The target is a TubC N-terminal docking domain-containing protein from a Peptococcaceae bacterium, and the sequence may cover just one domain of it.

Target sequence: MLAHELLNRLKKAGCEVRVDGETIKVRGGALTDDLRQAIRQNKPHLLAYLQEQAINTLLIKTHNRIKPCQFTKEPLTWAVEHDRRDISYALFEAEVNFSGAVLGKRIDEASHWADRLAAAWERLYASSRAVS

The binder is a nanobody (VHH) that starts as: EVQLVESGGGLVQPGGSLRLSCAASGRTSSLDSAGWFRQAPGQEREFVALIIFEGGRTDYSDSAKGRFTISRDNAKNTVYLQMNSLKPEDTGVYFCAAANFGELPNGYWGQGTQVTVSS

Structure prediction before any mutation:
Amino acid sequence: MLAHELLNRLKKAGCEVRVDGETIKVRGGALTDDLRQAIRQNKPHLLAYLQEQAINTLLIKTHNRIKPCQFTKEPLTWAVEHDRRDISYALFEAEVNFSGAVLGKRIDEASHWADRLAAAWERLYASSRAVS
Amino acid sequence: EVQLVESGGGLVQPGGSLRLSCAASGRTSSLDSAGWFRQAPGQEREFVALIIFEGGRTDYSDSAKGRFTISRDNAKNTVYLQMNSLKPEDTGVYFCAAANFGELPNGYWGQGTQVTVSS
Repeated sequence: MLAHELLNRLKKAGCEVRVDGETIKVRGGALTDDLRQAIRQNKPHLLAYLQEQAINTLLIKTHNRIKPCQFTKEPLTWAVEHDRRDISYALFEAEVNFSGAVLGKRIDEASHWADRLAAAWERLYASSRAVS
Repeated sequence: EVQLVESGGGLVQPGGSLRLSCAASGRTSSLDSAGWFRQAPGQEREFVALIIFEGGRTDYSDSAKGRFTISRDNAKNTVYLQMNSLKPEDTGVYFCAAANFGELPNGYWGQGTQVTVSS
């Protein structure tokens, strides 16, 4: 059974399904013995699918927050040239840590660094408007 | 699809020097910056230095400034950290990182190399 098919059956049964680290949390709905067995039999695939969906959602959300602030294609250069070491540190640290958390499928950590990355871009953008 | 391999760590006395290397392989042409981070036991990973490949611009943490120098050999796809006047508080695992800031977030970590400053 494909992971998306199992998830659709769970949703049609009224179940809420989420990932919490390495654990699949299923709440509510008509969680029959057949559905419990299907989850156990397909856990690795369902877990990977839920993690991928959560990461993709986070990437889209983060992109939408950053896009309005992207006044330059060279944010590190801009920050260094304008003596904003605080922003250059924040940008680089958040970029690398976010990417690492995304690659490692560490969703809570990725969410934390996504927020830090977006905040660094917002500060950079605010700084650019103050100079002009 | 980019691999970063650090080397050059070791045991050194206070006041000594070490040179760390970070060799990049794979699809390295997309990378536009690199940096060094360090982590002491029980601590969060902290920023040490960065280099922006175009133009060679660098920046440093307050603790690194004046003692450490980040540099890059474009021909070898290798980034270095020259560490002088080492102190016991510089002890930790040093991680190389490289990224591309012109597109979606894209960054890579090395495995780390241990630096121990002790008498």

The site is a helical surface where hydrophobic target residues such as L76, F92 and V96 lie among charged ones such as R85 and E95. The nanobody meets it with its three CDR loops and part of its framework. Residues are numbered sequentially along each chain, not by an antibody scheme. All structures and shifts in binding described here come from computation, with no experiment to confirm them.

Problem 1. The first step changes the starting binder's CDR3: F to L at position 101 and E to V at position 103. F101 lies against target P75, L76, L91, F92 and E95, while E103 has no lasting contact. What happens to predicted affinity?

Solution. It stays about level, and the starting design remains the current lead. L101 keeps those neighbours except F92, and V103 only grazes target E95. The pocket seems to accept a non-aromatic side chain, though the two changes could offset each other.

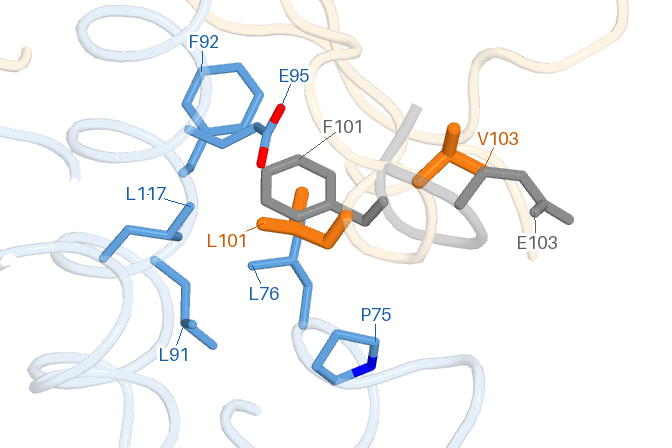
F to L at position 101 and E to V at position 103, with old side chains gray, new ones orange, and target residues including L76, F92 and E95 blue. Dashes in these pictures mark polar contacts in a single prediction; some don't hold up in repeat predictions, and the text doesn't count them.

Problem 2. Also in CDR3, binder P105 rests on target F98. What follows from P to A at position 105?

Solution. Predicted affinity is higher, and this design becomes the current lead. A105 still meets F98 and adds backbone hydrogen bonds to target E95 and S99, while binder L104 settles against target L59, T62 and H63. Proline has no amide hydrogen and restricts the backbone, so replacing it probably lets the loop both donate a hydrogen bond and sit more closely.

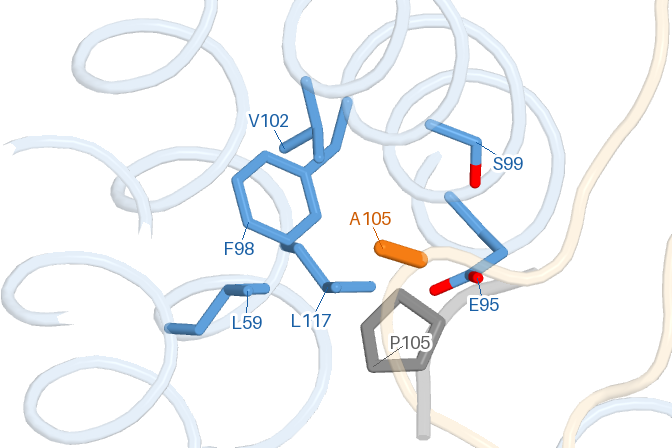
P to A at position 105, beside target E95, F98 and S99.

Problem 3. Binder L104 touches target L59, T62, H63 and F98. How does L to Y at position 104 compare?

Solution. The change gives lower predicted affinity and is dropped. Y104 keeps H63, reaches target I66 and L117 and hydrogen-bonds to Q70, but leaves L59, T62 and F98. The new contacts apparently do not make up for leucine's fit.

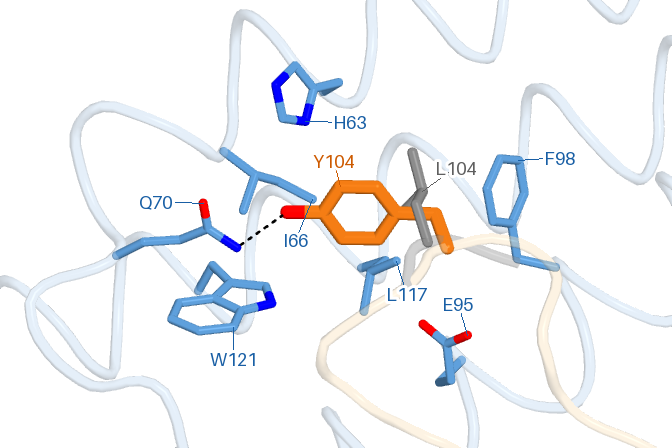
L to Y at position 104, with target H63, I66, Q70 and L117.

Problem 4. This step combines G to Y at position 35, in CDR1, with A to P at position 105. Binder G35 only brushes target F92, and A105 touches F98 and bonds through its backbone to E95 and S99. What is the result?

Solution. Predicted affinity is lower, so neither change stays. Y35 contacts target F92 and V96. P105 touches target L59 and S99 but loses the backbone bonds, and binder L104 leaves L59 and H63. This fits step 2 in reverse, although tyrosine may share the blame.

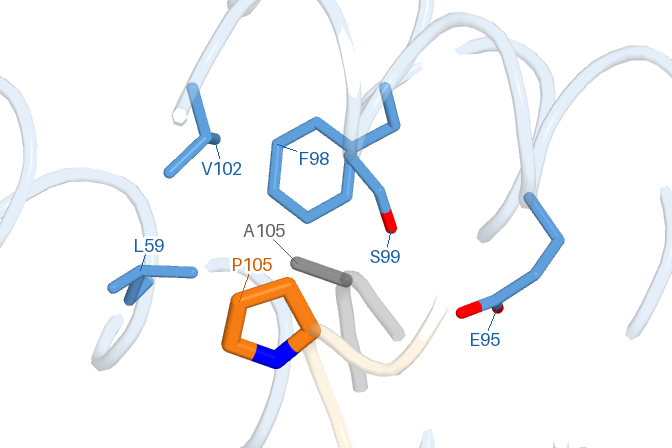
A to P at position 105, near target L59, E95, F98 and S99.

Problem 5. Binder A105 has its F98 contact and its backbone bonds to the target. What does A to G at position 105 do?

Solution. Predicted affinity hardly moves, and alanine stays. G105 gives up F98 but keeps the bonds to target E95 and S99, suggesting that the backbone matters more here than the methyl group.

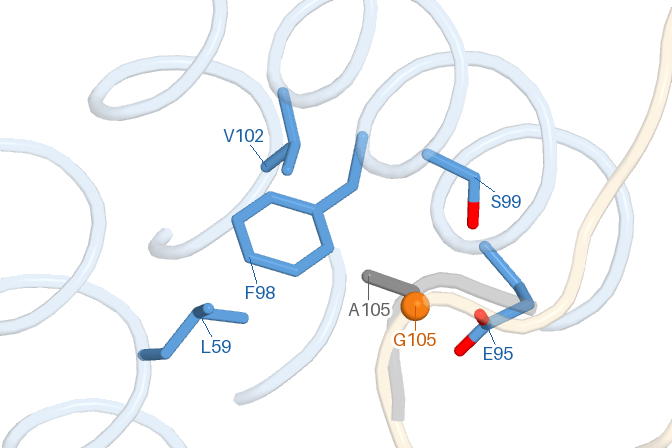
A to G at position 105, with target E95, F98 and S99.

Problem 6. From the same A105, beside target E95, F98 and S99, what about A to Y at position 105?

Solution. This time predicted affinity is lower, and the current lead stands. Y105 keeps the backbone bonds and touches target L59, F98, S99 and V102, but binder L104 loses L59. The ring may crowd its neighbour, so more contacts need not mean a better fit.

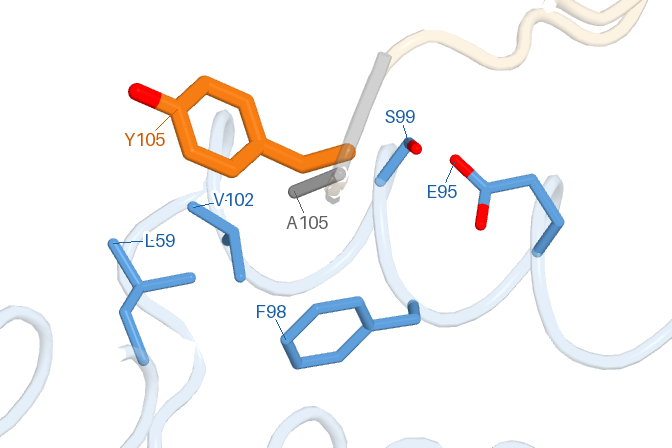
A to Y at position 105, among target L59, F98, S99 and V102.

Problem 7. In CDR1, binder A34 makes only glancing contact with target F92. Does A to I at position 34 matter?

Solution. Predicted affinity is essentially unchanged, and the change is not kept. I34 is just as marginal to F92, probably because this side chain points away from the interface.

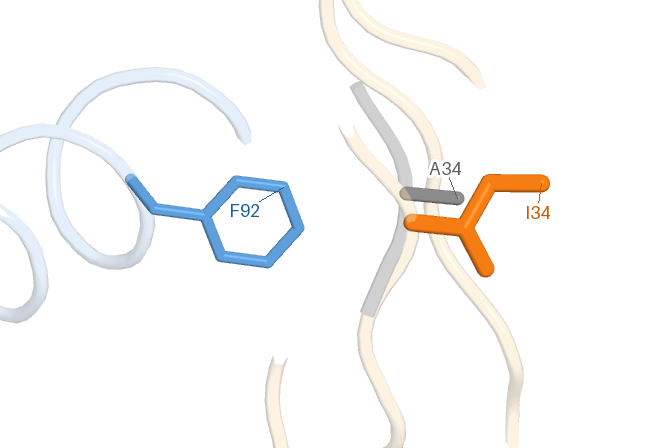
A to I at position 34, with target F92.

Problem 8. Binder L104 sits among target L59, T62, H63 and F98. What comes of L to H at position 104?

Solution. Predicted affinity is about the same, and leucine remains. H104 finds no stable partner, and binder A105 loses target F98 and its bond to E95. Binder N106 trades its backbone bond to target S99 for another hydrogen bond to that residue. The contacts do not explain why these losses cost so little.

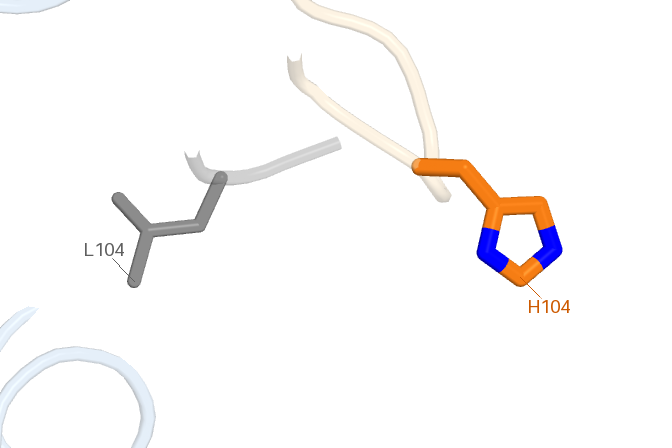
L to H at position 104, with the old binder laid onto the new pose and no target residue near enough to draw.

Problem 9. This step pairs S to G at position 33, in CDR1, with A to L at position 99, in CDR3. Binder S33 lies against target F92, and binder A99 skims F92, E95 and V96. How does the pair fare?

Solution. Lower predicted affinity rules it out. L99 presses on all three of those residues, but G33 nearly lets go of F92 and binder L104 loses target L59. Leucine may push CDR3 out of place, though the two effects cannot be separated.

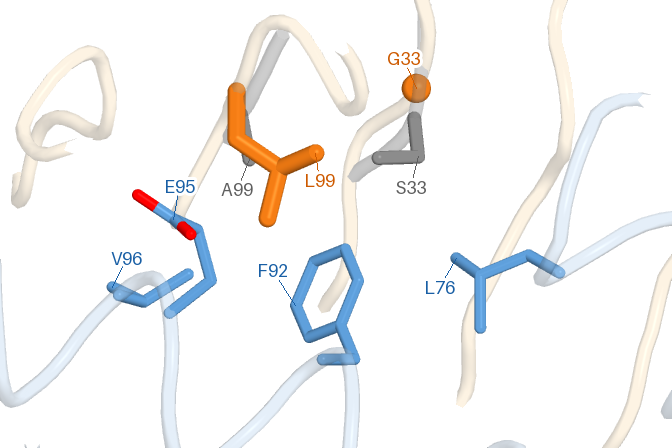
A to L at position 99 and S to G at position 33, around target F92, E95 and V96.

Problem 10. In CDR2, binder I52 leans on target L76 and V80. What is the effect of I to G at position 52?

Solution. Predicted affinity is much lower, and isoleucine stays. G52 has no consistent contact, and binder E54 now lies against target E74, another acid. Glycine probably leaves a hydrophobic patch uncovered and may loosen the loop.

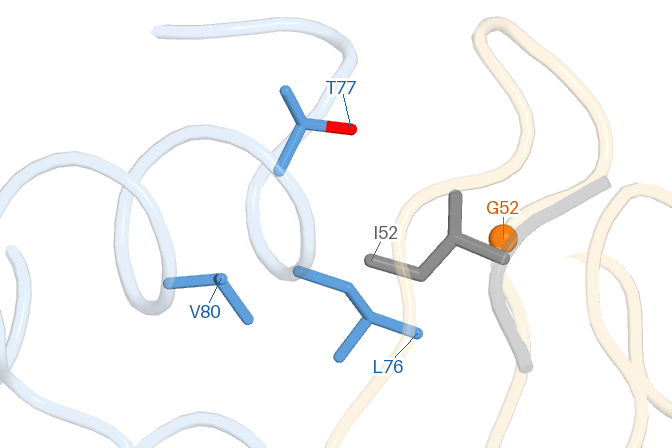
I to G at position 52, with target L76, T77 and V80.

Problem 11. Now come I to V at position 52 and N to S at position 106, in CDR3. Binder I52 touches target L76 and V80, and N106 bonds through its backbone to target E95 and S99. Which way does the prediction go?

Solution. Predicted affinity is higher, and both changes enter the current lead. V52 keeps L76 and exchanges V80 for T77, while S106 preserves the backbone bonds. Valine seems to supply the hydrophobic cover that glycine lacks, but the contacts do not reveal which change brings the gain.

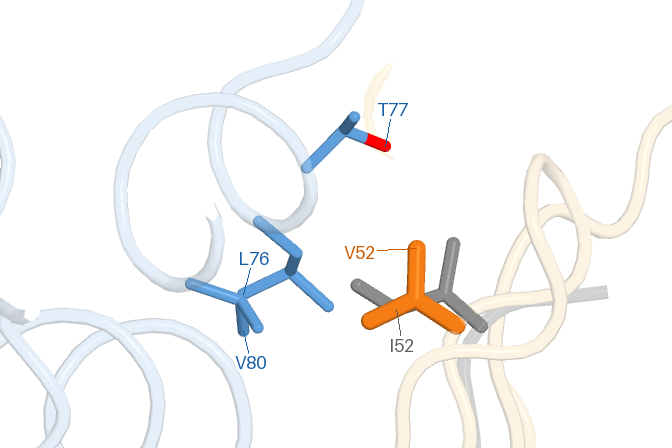
I to V at position 52, beside target L76, T77 and V80.

Problem 12. Binder G35 just grazes target F92. What happens with G to P at position 35?

Solution. The design has far lower predicted affinity and is set aside. P35 contacts F92, but binder S33 and L50 both lose it, and binder F37 loses target V96. Glycine probably leaves room for F92 to nestle among its neighbours, and proline may also distort the strand.

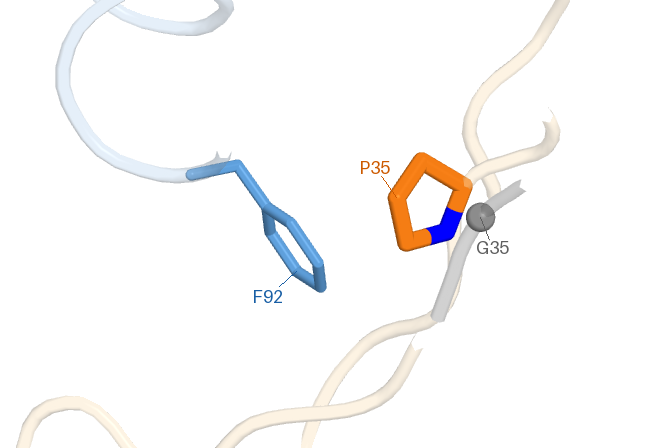
G to P at position 35, with target F92.

Problem 13. Binder S33 touches target F92, while A105 touches F98 and bonds through its backbone to E95. What do S to A at position 33 and A to G at position 105 do together?

Solution. They leave predicted affinity about where it was and are not adopted. A33 only brushes target L76, binder F47 picks up F92, and G105 keeps the E95 bond. As in step 5, a small residue seems sufficient at 105.

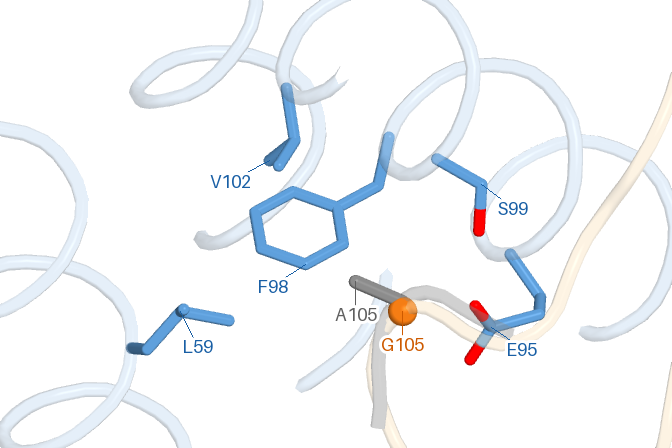
A to G at position 105, near target E95, F98 and S99.

Problem 14. This step joins G to Y at position 35 with F to I at position 101. Binder G35 skims target F92, and F101 meets P75, L76, L91, F92 and E95. What is the outcome?

Solution. Predicted affinity ends up lower, so the current lead holds. I101 misses target L91. Y35 contacts F92, but binder S33 loses it and F37 loses target E93 and V96, despite new polar contacts elsewhere. The resemblance to step 12 suggests crowding at 35, although tyrosine is never tested alone.

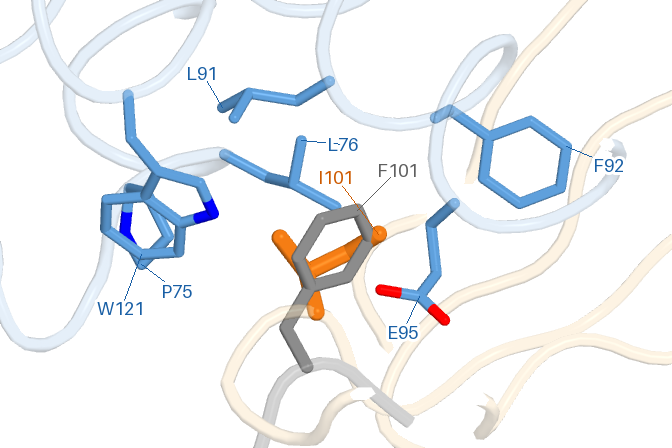
F to I at position 101, among target P75, L76, L91, F92 and E95.

Problem 15. Binder L104 still contacts target L59, T62, H63 and F98. What follows from L to G at position 104?

Solution. Predicted affinity is lower, and the change is discarded. G104 makes no lasting contact, binder A105 loses target E95 and F98, and S106 loses its backbone bond to target S99. Leucine probably helps hold this stretch of CDR3 in place.

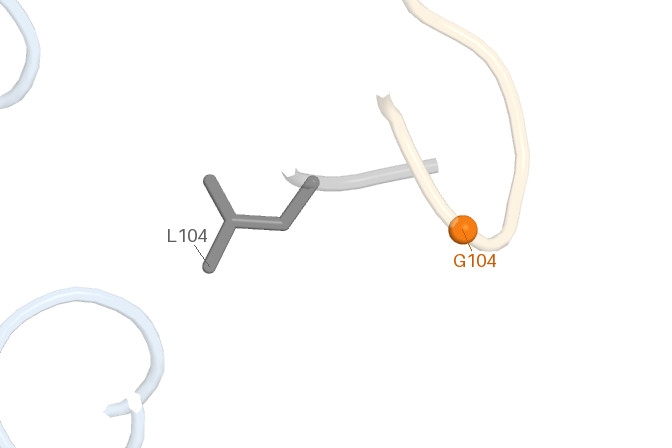
L to G at position 104, with the old binder overlaid on the new pose and no target residue in drawing range.

Problem 16. The current lead now carries V52 and S106, with L104 against the same target residues. How does L to H at position 104 fare in this setting?

Solution. Here predicted affinity is lower, and leucine is retained. H104 again lacks a stable partner, binder A105 loses target E95 and F98, and F37 loses V96. Perhaps N106 compensated in step 8 in a way that S106 does not, so a change's cost can depend on its neighbours.

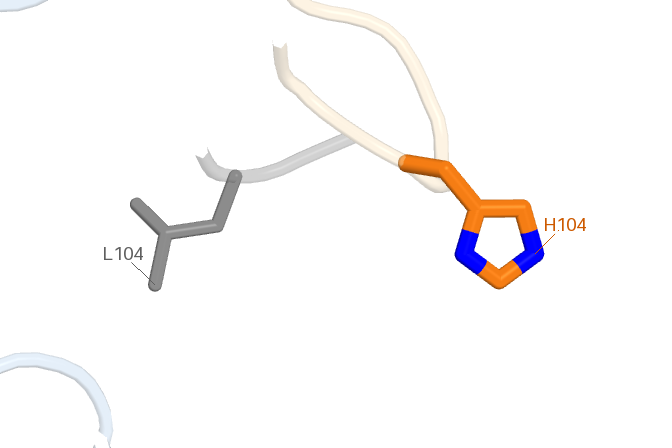
L to H at position 104, with the old binder superposed on the new pose and no target residue close enough to show.

Problem 17. Binder F101 occupies the pocket of target P75, L76, L91, F92 and E95. What does F to M at position 101 bring?

Solution. Higher predicted affinity makes this the current lead. M101 keeps all the same neighbours, while binder L50 gains target L76 and binder A99 loses F92. The contacts alone do not explain the gain, but flexible, unbranched methionine may fit the pocket more closely than a rigid ring or a branched chain.

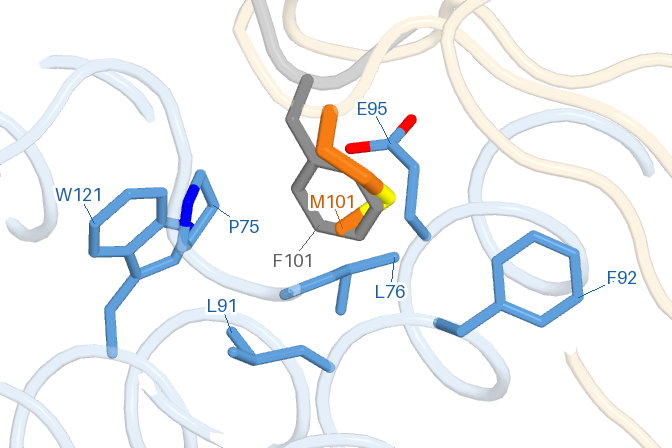
F to M at position 101, among target P75, L76, L91, F92 and E95.

Problem 18. In CDR2, this step makes E to Y at position 54 and D to E at position 59. Binder E54 has no regular contact, and D59 touches target R85 and Y89 and hydrogen-bonds to S88. What is the net effect?

Solution. Predicted affinity shows no real shift, and neither change is kept. Y54 meets target T77, and E59 forms a salt bridge with R85 but leaves S88 and Y89. Binder R57 also loses its salt bridge to target E81, and L50 loses L76, so gains and losses plausibly cancel.

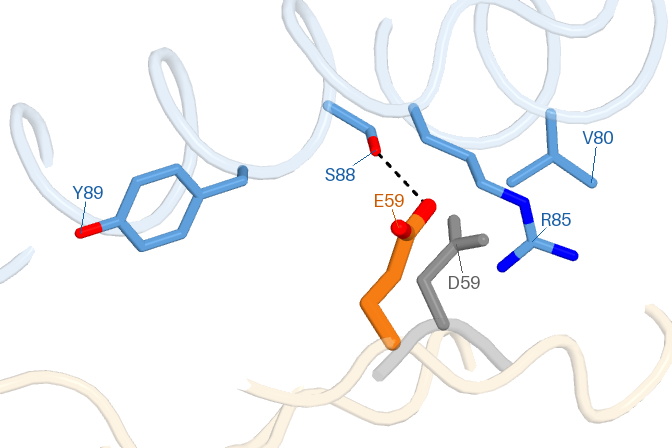
D to E at position 59, with target R85, S88 and Y89.

The best design overall comes from step 17 and carries I to V at position 52, F to M at position 101, P to A at position 105 and N to S at position 106. Its predicted affinity is far higher than the starting design's, and its interface is modelled with confidence.

Final sequence: EVQLVESGGGLVQPGGSLRLSCAASGRTSSLDSAGWFRQAPGQEREFVALIVFEGGRTDYSDSAKGRFTISRDNAKNTVYLQMNSLKPEDTGVYFCAAANMGELASGYWGQGTQVTVSS

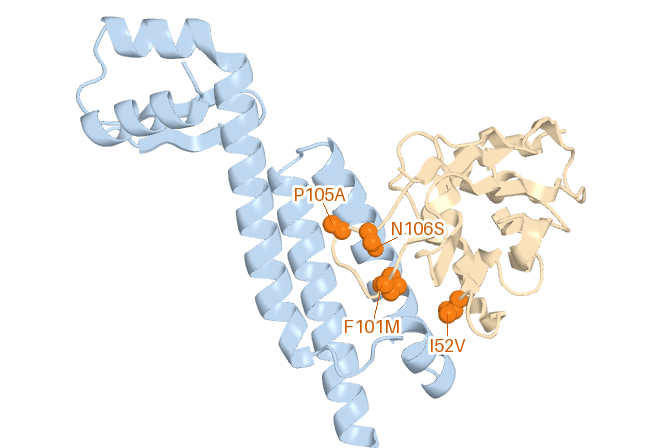
The whole final complex, with the target pale blue, the binder pale orange and the side chains that differ from the start shown as orange spheres.

For this target, the predictions favor well-fitted hydrophobic side chains at three binder positions: methionine at 101 among target P75, L76, L91 and F92, leucine at 104 against target L59, T62, H63 and F98, and valine or isoleucine at 52 over target L76. They favor alanine or glycine at 105, within a stretch from 105 to 107 whose backbone bonds to target E95 and S99. Glycine at 35 appears to leave room for target F92, which binder S33, F37 and L50 surround. Binder R57, D59 and D62 provide polar contacts to target E81, S88 and R85 respectively, though none is tested alone.

The predictions argue against proline or tyrosine at 105, proline and probably bulky residues at 35, glycine at 52, and glycine, tyrosine or, in the later setting, histidine at 104. Added bulk that displaces an existing contact tends to lower predicted affinity, even when the new side chain touches more of the target.